The residue I'd look at first on this site is a glutamate on one of the target's helices: in the starting model, two positively charged side chains from the antibody heavy chain reach it at once. The target is a TyrR/PhhR family helix-turn-helix DNA-binding protein from Gammaproteobacteria, possibly just one domain of it. The binder is an antibody Fv, one heavy and one light variable domain. Nothing here was measured: the structures are computed, and every verdict on binding is a calculation from how a structure prediction model rated the interface.

Target sequence: FFIPPQPQSVGGGSTTLNIDGSLDEIMRDYESQVLERLYQSFPSSRKLAKRLNVSHTSIANKLRDYGIRKN

Starting binder, heavy then light: VH: EVQLQQSGPELVKPGASVKMSCKASGYTFVLYSTHWVKQKPGQGLEWIGFINPFLELIKYNEKFKGKATLTSDKSSSTAYMELSSLTSKDSAVYYCARGLFTSRAMDYWGQGTTLTVSS VL: DVLMTQTPLSLPVSLGDQASISCRSSQSLLYKYGKSKFEWYLQKPGQSPKLLIYKASNRFSGVPDRFSGSGSGTDFTLKISRVEAEDLGVYYCFQHFYHPSTFGGGTKLEIK

Modelled complex:
């Protein structure tokens, strides 16, 4: 009939979205996650660039900069 | 306050499957990734994978593909991990942890679920 | 997989000592956003891991200022300026720039 003790947690227990950093940092982090998701569906820089209507070079640079590669 | 409450300990036989849960509260569940981490007794930490419900992004450590399946239920704010074809090598404590939105650092951790696989 | 090699494996100290723990990655994190994907965690006996440092050098909320992180590329360091009893446990570095994300093997900080 009891609940286990609350787990130990360290640090900032926020009840809201923890958006931290400059606008540029936030947008880069979001972009990297979106590109990572889309890369699963379009698993080459050329396919992804075509899907997003941007240059292949732009996407290739972003994938490298974000550490996104084929498994 | 942010909490990750994991399901209780499991004692199972080899060959079985188990599905453990990680119930989130105190934050907007879909906006964060939930990571899973394995720790064998007296050993270090091993990253299993994460699920991001908003982006529908799931990533697995290749070592755990076919062993672990990550899912979530947005309506109950609960992440799940199913481990299949269990052997004694799967006996460990399994943690869930919240990934920070912008950095994916694991800022809040559940208390761990102990899995014991024995004949 | 990126191998994160921590040294030392065990670090015996007296309370009040300075402690220094190294983590070396097998691949460079010098890429534009690489060091922003590096953390230090502490696991005290019987507890879940806790975040100490994120983005290589940022102290997480509630972490005392005696903890500092530094480094880039392949070499990262965690320093504790004056070790206290509450600091004892196993320290892990973690990278999540390259897939799969990987932890270091751990460094146990313990009393001499």
């Amino acid at each position: 009939f009891f609940i286990p003790p609350q787990p130990q947690s360290v640090g900032g227990g926020s009840t809201t979205l923890n958006i931290d950093g400059s606008l540029d940092e936030i947008m880069r982090d979001y972009e990297s996650q979106v590109l990572e998701r889309l890369y699963q569906s379009f698993p080459s820089s050329r396919k992804l660039a075509k899907r997003l209507n941007v240059s292949h070079t732009s996407i290739a640079n972003k994938l490298r900069d974000y550490g996104i590669r084929k498994n | 306050e942010v909490q990750l409450q994991q399901s209780g300990p499991e004692l199972v036989k080899p060959g079985a499957s188990v599905k453990m849960s990680c119930k989130a509260s105190g934050y907007t569940f879909v906006l964060y990734s939930t990571h899973w981490v394995k720790q064998k007794p007296g050993q270090g930490l091993e990253w299993i994978g994460f699920i991001n419900p908003f982006l529908e992004l799931i990533k697995y450590n290749e070592k755990f593909k076919g062993k672990a399946t990550l899912t979530s239920d947005k309506s109950s704010s609960t992440a799940y991990m199913e481990l299949s074809s269990l052997t004694s090598k799967d006996s460990a404590v399994y943690y869930c942890a919240r990934g920070l939105f912008t950095s994916r650092a694991m800022d809040y951790w559940g208390q761990g679920t102990t899995l014991t696989v024995s004949s | 997989d990126v191998l994160m090699t921590q040294t030392p494996l065990s670090l015996p100290v007296s309370l009040g000592d300075q402690a220094s723990i190294s983590c070396r990655s097998s691949q460079s994190l010098l890429y534009k956003y690489g060091k922003s994907k590096f953390e230090w965690y502490l696991q005290k006996p019987g507890q879940s891991p806790k975040l100490l440092i994120y983005k290589a050098s940022n102290r997480f909320s509630g972490v005392p200022d005696r903890f500092s992180g530094s480094g880039s590329g392949t070499d990262f360091t965690l320093k504790i300026s004056r070790v206290e009893a509450e600091d004892l446990g196993v320290y892990y570095c973690f990278q999540h720039f390259y897939h799969p994300s990987t932890f270091g093997g751990g460094t146990k900080l313990e009393i001499k």

Numbers run sequentially along each chain, so they won't match the usual antibody schemes. That glutamate is target E36, and heavy K59 and heavy R104 both form salt bridges with it. Nearby, heavy L55 packs on target Q33, and heavy F101 packs on target Y30. The light chain covers the other side: light Y33 lies against target R28, D65 and Y66, light F97 sits on target Y66 and G67, and light K37 pairs with target D29. Each step below is tried on the best design so far.

Flagging light Y54H/F97E: probably indistinguishable from the best design so far, by prediction. Light Y54, a framework residue, hydrogen-bonds to target D20, while light F97 in CDR-L3 packs on target Y66 and G67. The model doesn't settle on a placement for either new side chain, so the contacts can't explain the tie. The best design stays as it was.

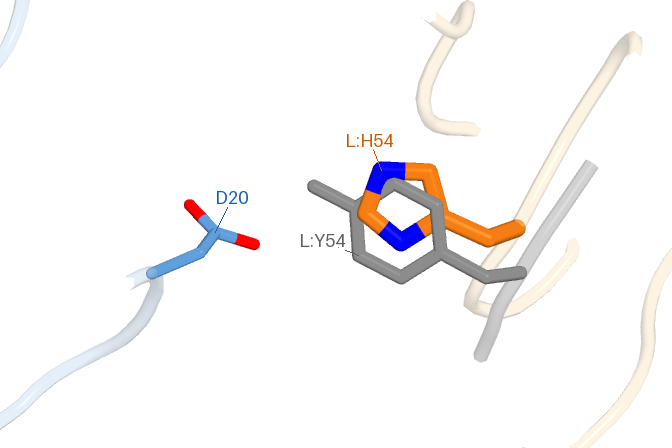
Close-up of light Y54H, with the old side chain in gray, the new one in orange and target D20 in blue. The close-ups each come from a single predicted structure, whose polar contacts are dashed; the text goes by what most predictions agree on, which may be fewer bonds.

Next substitution, light Y33S; standing against the best design so far: predicted to match it. Light Y33, in CDR-L1, packs on target R28, D65 and Y66 and hydrogen-bonds to R28. Serine is too small to cover that surface and hydrogen-bonds to target E25 instead. The whole pose shifts too: heavy Y32 loses its hydrogen bond to the backbone of target T16, and heavy T102 trades target I26 for Y30. Perhaps the new contacts offset the lost ones. Nothing is carried forward.

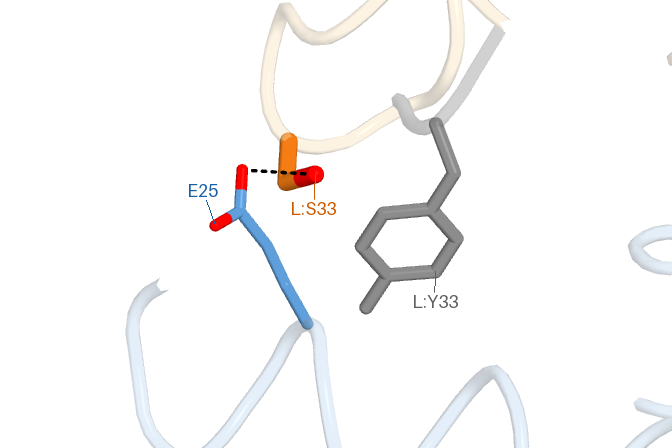
Close-up of light Y33S near target E25, with the old binder laid onto the new pose.

The predicted affinity of the binder for the target following heavy G26R/light S61N, with the best design so far as reference, is maintained. Heavy G26 in CDR-H1 only grazes target T15 and T16, and light S61 in CDR-L2 is just as marginal against target G11. Neither the arginine nor the asparagine makes a lasting contact. Both positions seem to lie at the rim, where a swap has little to gain or lose. The best design is unchanged.

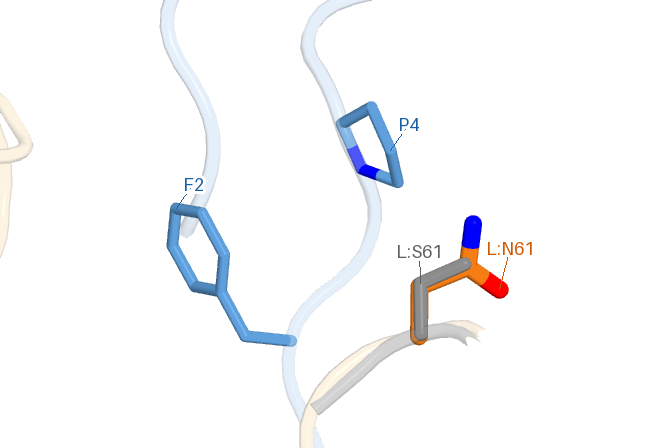
Close-up of light S61N with target F2 and P4, the old binder laid onto the new pose.

Now, when it comes to heavy I58S, predicted binding to the target stays where it was. This CDR-H2 residue hydrogen-bonds to target Q40 through its own backbone, and the serine variant keeps that bond. That probably explains why losing a greasy side chain costs so little here. Light Y33 also picks up a hydrogen bond to target D65, with no visible payoff. The isoleucine stays.

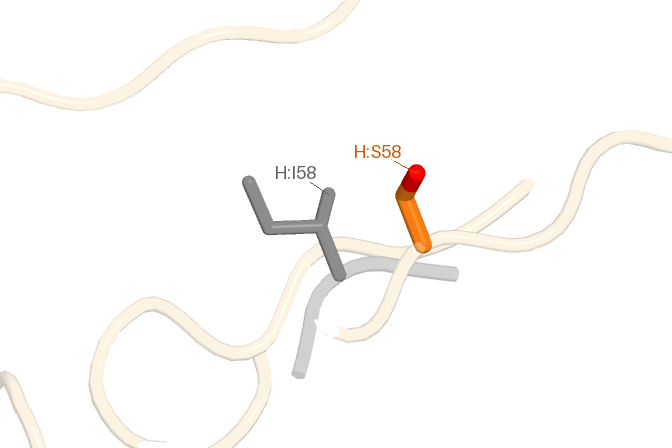
Close-up of heavy I58S, where no target residue is close enough to be drawn.

Heavy Y32F/F101I yields a binder that, compared to the best design so far, is modelled to grip the target just as firmly. Heavy Y32, in CDR-H1, packs on target L17 and hydrogen-bonds to the backbone of T16; phenylalanine there finds no stable partner. Heavy F101, in CDR-H3, packs on target Y30 and bonds through its backbone to Q33, whereas isoleucine only skims those two. The pose shifts, and heavy T102 comes off target I26. On contacts alone I'd have expected a loss, so they don't explain this tie. Neither substitution is kept.

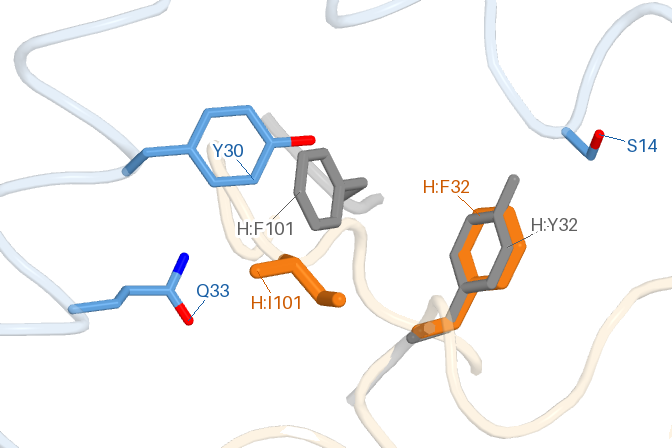
Close-up of heavy F101I and heavy Y32F with target S14, Y30 and Q33, the old binder laid onto the new pose.

For the heavy N52S/light Y98E variant, the predicted binding affinity holds steady. Heavy N52 in CDR-H2 hydrogen-bonds to target Q33, and the shorter serine loses that contact. Light Y98 in CDR-L3 has only a faint touch on target R69, and glutamate turns it into a salt bridge, as opposite charges would suggest. In the shifted pose, though, light K37 gives up its salt bridge with target D29. One ionic pair arrives as another leaves, which may be why the balance is flat. The best design stays put.

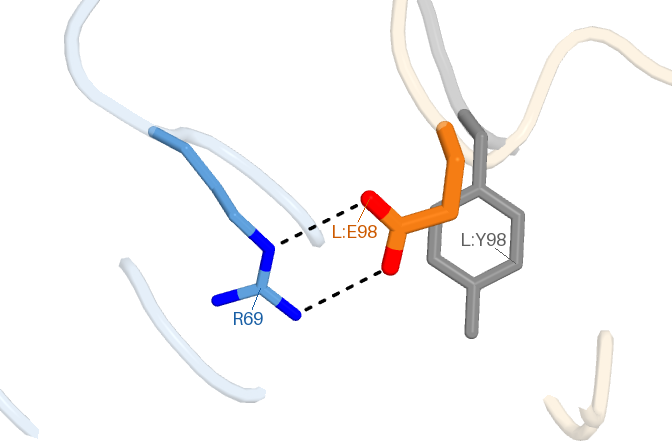
Close-up of light Y98E with target R69.

Flagging light Y31R/F97L: probably indistinguishable from the best design so far, again by prediction. Light Y31, in CDR-L1, has no stable contact to lose, and arginine there only brushes target D29. Light F97 does have something to lose, and leucine drops its packing on target Y66 and G67. Heavy Y32 also leaves target L17 as the pose moves. The contacts look poorer without the prediction following them, and I can't say why. Neither substitution is carried forward.

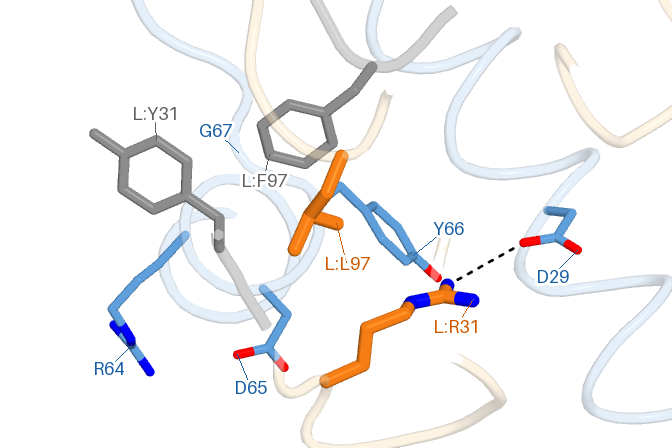
Close-up of light F97L and light Y31R with target D29, R64, D65, Y66 and G67.

Substitution set heavy L55F/L100Q; standing against the best design so far: predicted to outperform it. Heavy L55, in CDR-H2, packs on target Q33 and makes a backbone hydrogen bond to R37. Phenylalanine gives up that bond but spreads over target Y30, Q33 and V34. Heavy L100, in CDR-H3, leaves its packing on target N18, and glutamine finds no steady replacement. The pose shifts, light Q27 gains a hydrogen bond to target R69, and heavy Y32 loses its bond to the T16 backbone. The broader aromatic contact at 55 is a plausible reason, but the two substitutions came together. Both are kept in the new best design.

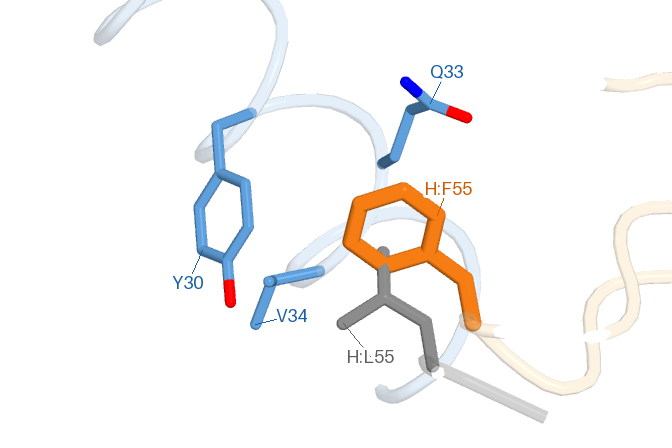
Close-up of heavy L55F with target Y30, Q33 and V34.

The predicted affinity of the binder for the target following heavy F101Y, with the best design so far as reference, increases. In the current pose heavy F101 packs on target I19; tyrosine packs on I19, I26 and D29. Heavy R104 also gains a hydrogen bond to target S32, and light Y33 one to D65. This substitution stands alone, so the gain belongs to it, probably through the wider contact. Heavy Y101 is carried forward.

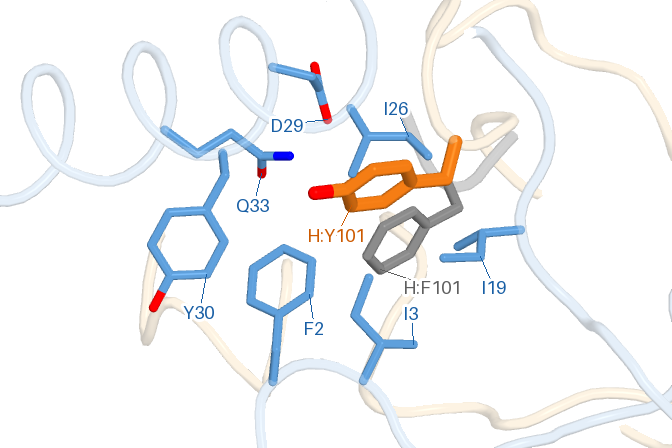
Close-up of heavy F101Y with target F2, I3, I19, I26, D29, Y30 and Q33.

Now, when it comes to heavy F55I/L57N, predicted binding to the target gets far worse. Isoleucine at 55 keeps target Q33 but loses Y30 and V34. At 57, also in CDR-H2, leucine packs on target E36 and R37; asparagine keeps R37 and swaps its packing on E36 for a hydrogen bond. The smaller, non-aromatic side chain at 55 is a likely contributor, though the pair can't be separated. Both are dropped.

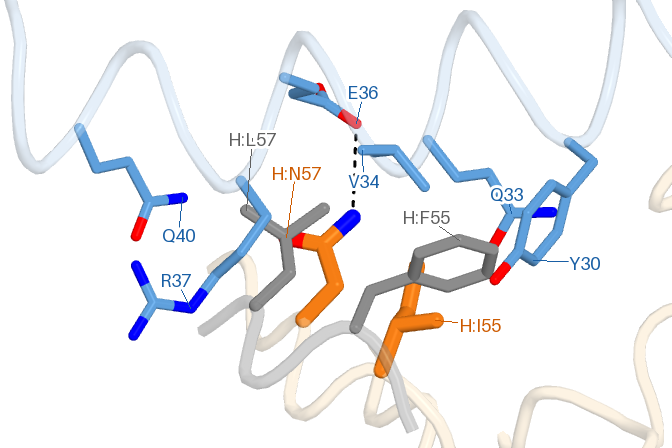
Close-up of heavy L57N and heavy F55I with target Y30, Q33, V34, E36, R37 and Q40.

Heavy F55W/Q100H yields a binder that, compared to the best design so far, is predicted to grip the target far less firmly. Tryptophan is aromatic as well, yet it packs only on target Q33 and V34, missing Y30, and makes a backbone hydrogen bond to R37. Heavy Q100, which by now hydrogen-bonds to target D20, becomes a histidine packing on N18. The pose shifts: heavy Y101 gains target Y30 and a backbone bond to Q33, but heavy N52 loses Q33, heavy Y32 loses the N18 backbone and heavy L57 loses R37. Tryptophan's extra bulk may be what disturbs the fit. The best design keeps F55 and Q100.

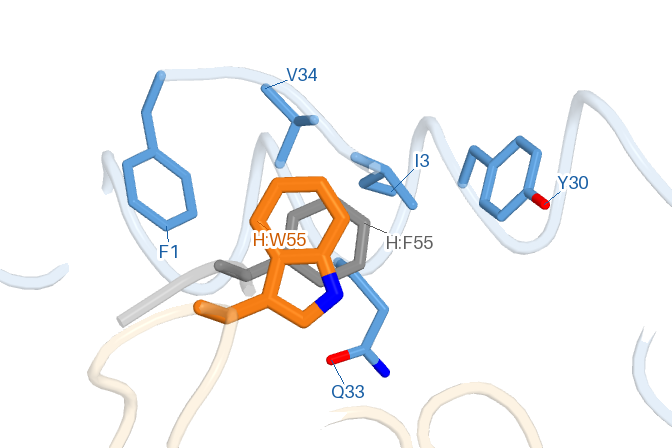
Close-up of heavy F55W with target F1, I3, Y30, Q33 and V34.

For the light Q27E/K32E variant, the predicted binding affinity improves. Both residues are in CDR-L1. Light Q27 hydrogen-bonds to target R69, and glutamate makes that a salt bridge. Light K32 pairs with target D65, and glutamate there has no steady contact, so a salt bridge is lost as well. The pose shifts: light Y31 now packs on D65, heavy Y32 packs on L17, light Y33 swaps its hydrogen bond from D65 to S32, and heavy Y101 leaves I19 and I26. The new charge pairing with R69 is the likeliest help, but it isn't isolated. Both glutamates are carried forward.

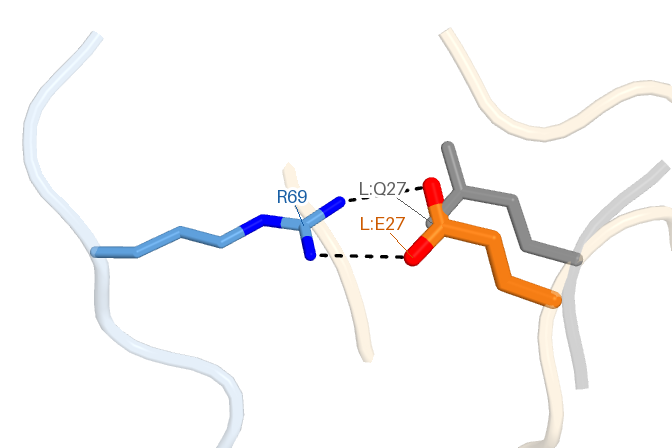
Close-up of light Q27E with target R69.

Flagging heavy Y101F/light Y33F: probably tighter than the best design so far, as modelled. The first reverses an earlier gain, but the surroundings have changed: heavy Y101 now packs on target P4 and L17, and phenylalanine packs on both plus I19. Light Y33 packs on target R28 and Y66 and hydrogen-bonds to D29 and S32; phenylalanine loses those bonds but packs on all four residues. Heavy R104 gains a hydrogen bond to target Q33, while heavy T102 loses I26. Fuller packing by both rings fits the result, with credit undivided. Both substitutions join the best design.

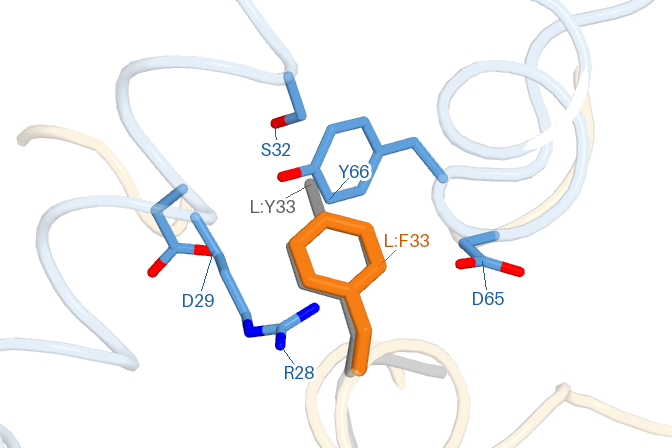
Close-up of light Y33F with target R28, D29, S32, D65 and Y66.

Substitution set heavy F55L/light E27N; standing against the best design so far: predicted to underperform it by a wide margin. Leucine at heavy 55 returns to packing on target Q33 with a backbone bond to R37, losing Y30 and V34. Asparagine at light 27 has no charge to offer target R69, and the salt bridge goes. Heavy F54 also leaves target Y30, and light Y98 leaves G67. Lost aromatic packing and lost charge pairing could both contribute. Neither change is kept.

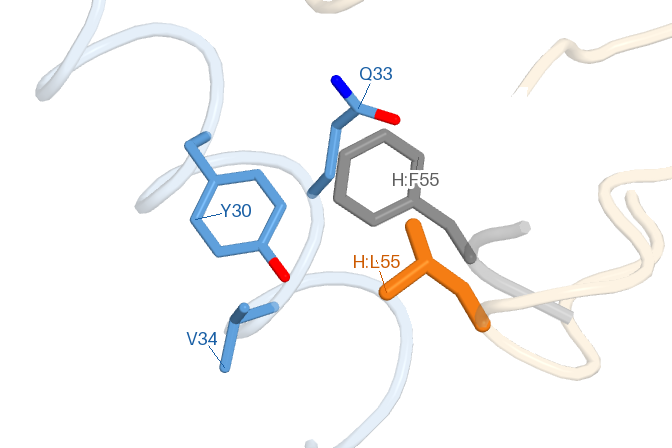
Close-up of heavy F55L with target Y30, Q33 and V34.

The predicted affinity of the binder for the target following light F97L, with the best design so far as reference, decreases. Phenylalanine packs on target D65, Y66 and G67; leucine holds the last two and loses D65. Heavy R104 also loses its hydrogen bond to target Q33, though heavy K59 gains packing on E36. The substitution is alone this time, so the drop is its own, probably from the smaller, non-aromatic side chain. Phenylalanine stays.

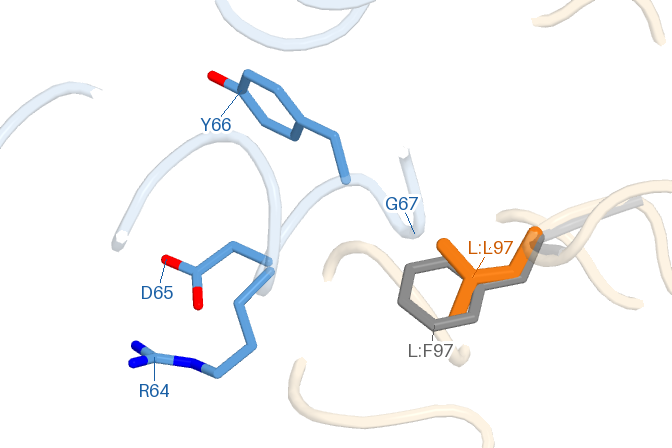
Close-up of light F97L with target R64, D65, Y66 and G67.

The overall best is therefore the design carrying heavy L55F/L100Q and light Q27E/K32E/Y33F, with heavy 101 back to its original phenylalanine. It is predicted to bind far better than the start, and the model is confident about its interface.

Final binder, heavy then light: VH: EVQLQQSGPELVKPGASVKMSCKASGYTFVLYSTHWVKQKPGQGLEWIGFINPFFELIKYNEKFKGKATLTSDKSSSTAYMELSSLTSKDSAVYYCARGQFTSRAMDYWGQGTTLTVSS VL: DVLMTQTPLSLPVSLGDQASISCRSSESLLYEFGKSKFEWYLQKPGQSPKLLIYKASNRFSGVPDRFSGSGSGTDFTLKISRVEAEDLGVYYCFQHFYHPSTFGGGTKLEIK

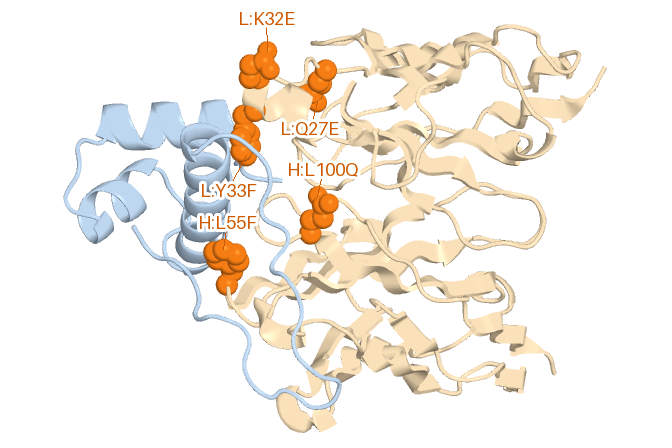
The whole final complex, target in pale blue and binder in pale orange, with side chains that differ from the start as orange spheres.

So what does this target want? The predictions favor phenylalanine at heavy 55, against target Y30, Q33 and V34. Leucine, isoleucine and tryptophan all miss Y30 and all sit in much weaker designs, though each came with a second change. At heavy 101 they favor an aromatic ring against the greasy patch of P4, L17 and I19; whether tyrosine or phenylalanine is better depends on the pose and isn't settled. Light 97 also favors phenylalanine in the final context, even though replacing it cost nothing visible early on. Light 33 does well as phenylalanine, with the same caveat about a partner change.

For charge, a negative side chain at light 27 suits target R69, but the light Y98E step shows that a salt bridge to R69 doesn't guarantee a gain. Positive side chains at heavy 59 and 104 answer E36, and light K37 and K55 answer the acidic D29, D20 and E25; these were never varied, so their importance is inferred from the model. What I'd avoid is shrinking the aromatics at heavy 55 or light 97, putting tryptophan at heavy 55, or spending effort on rim positions such as heavy 26 and light 61.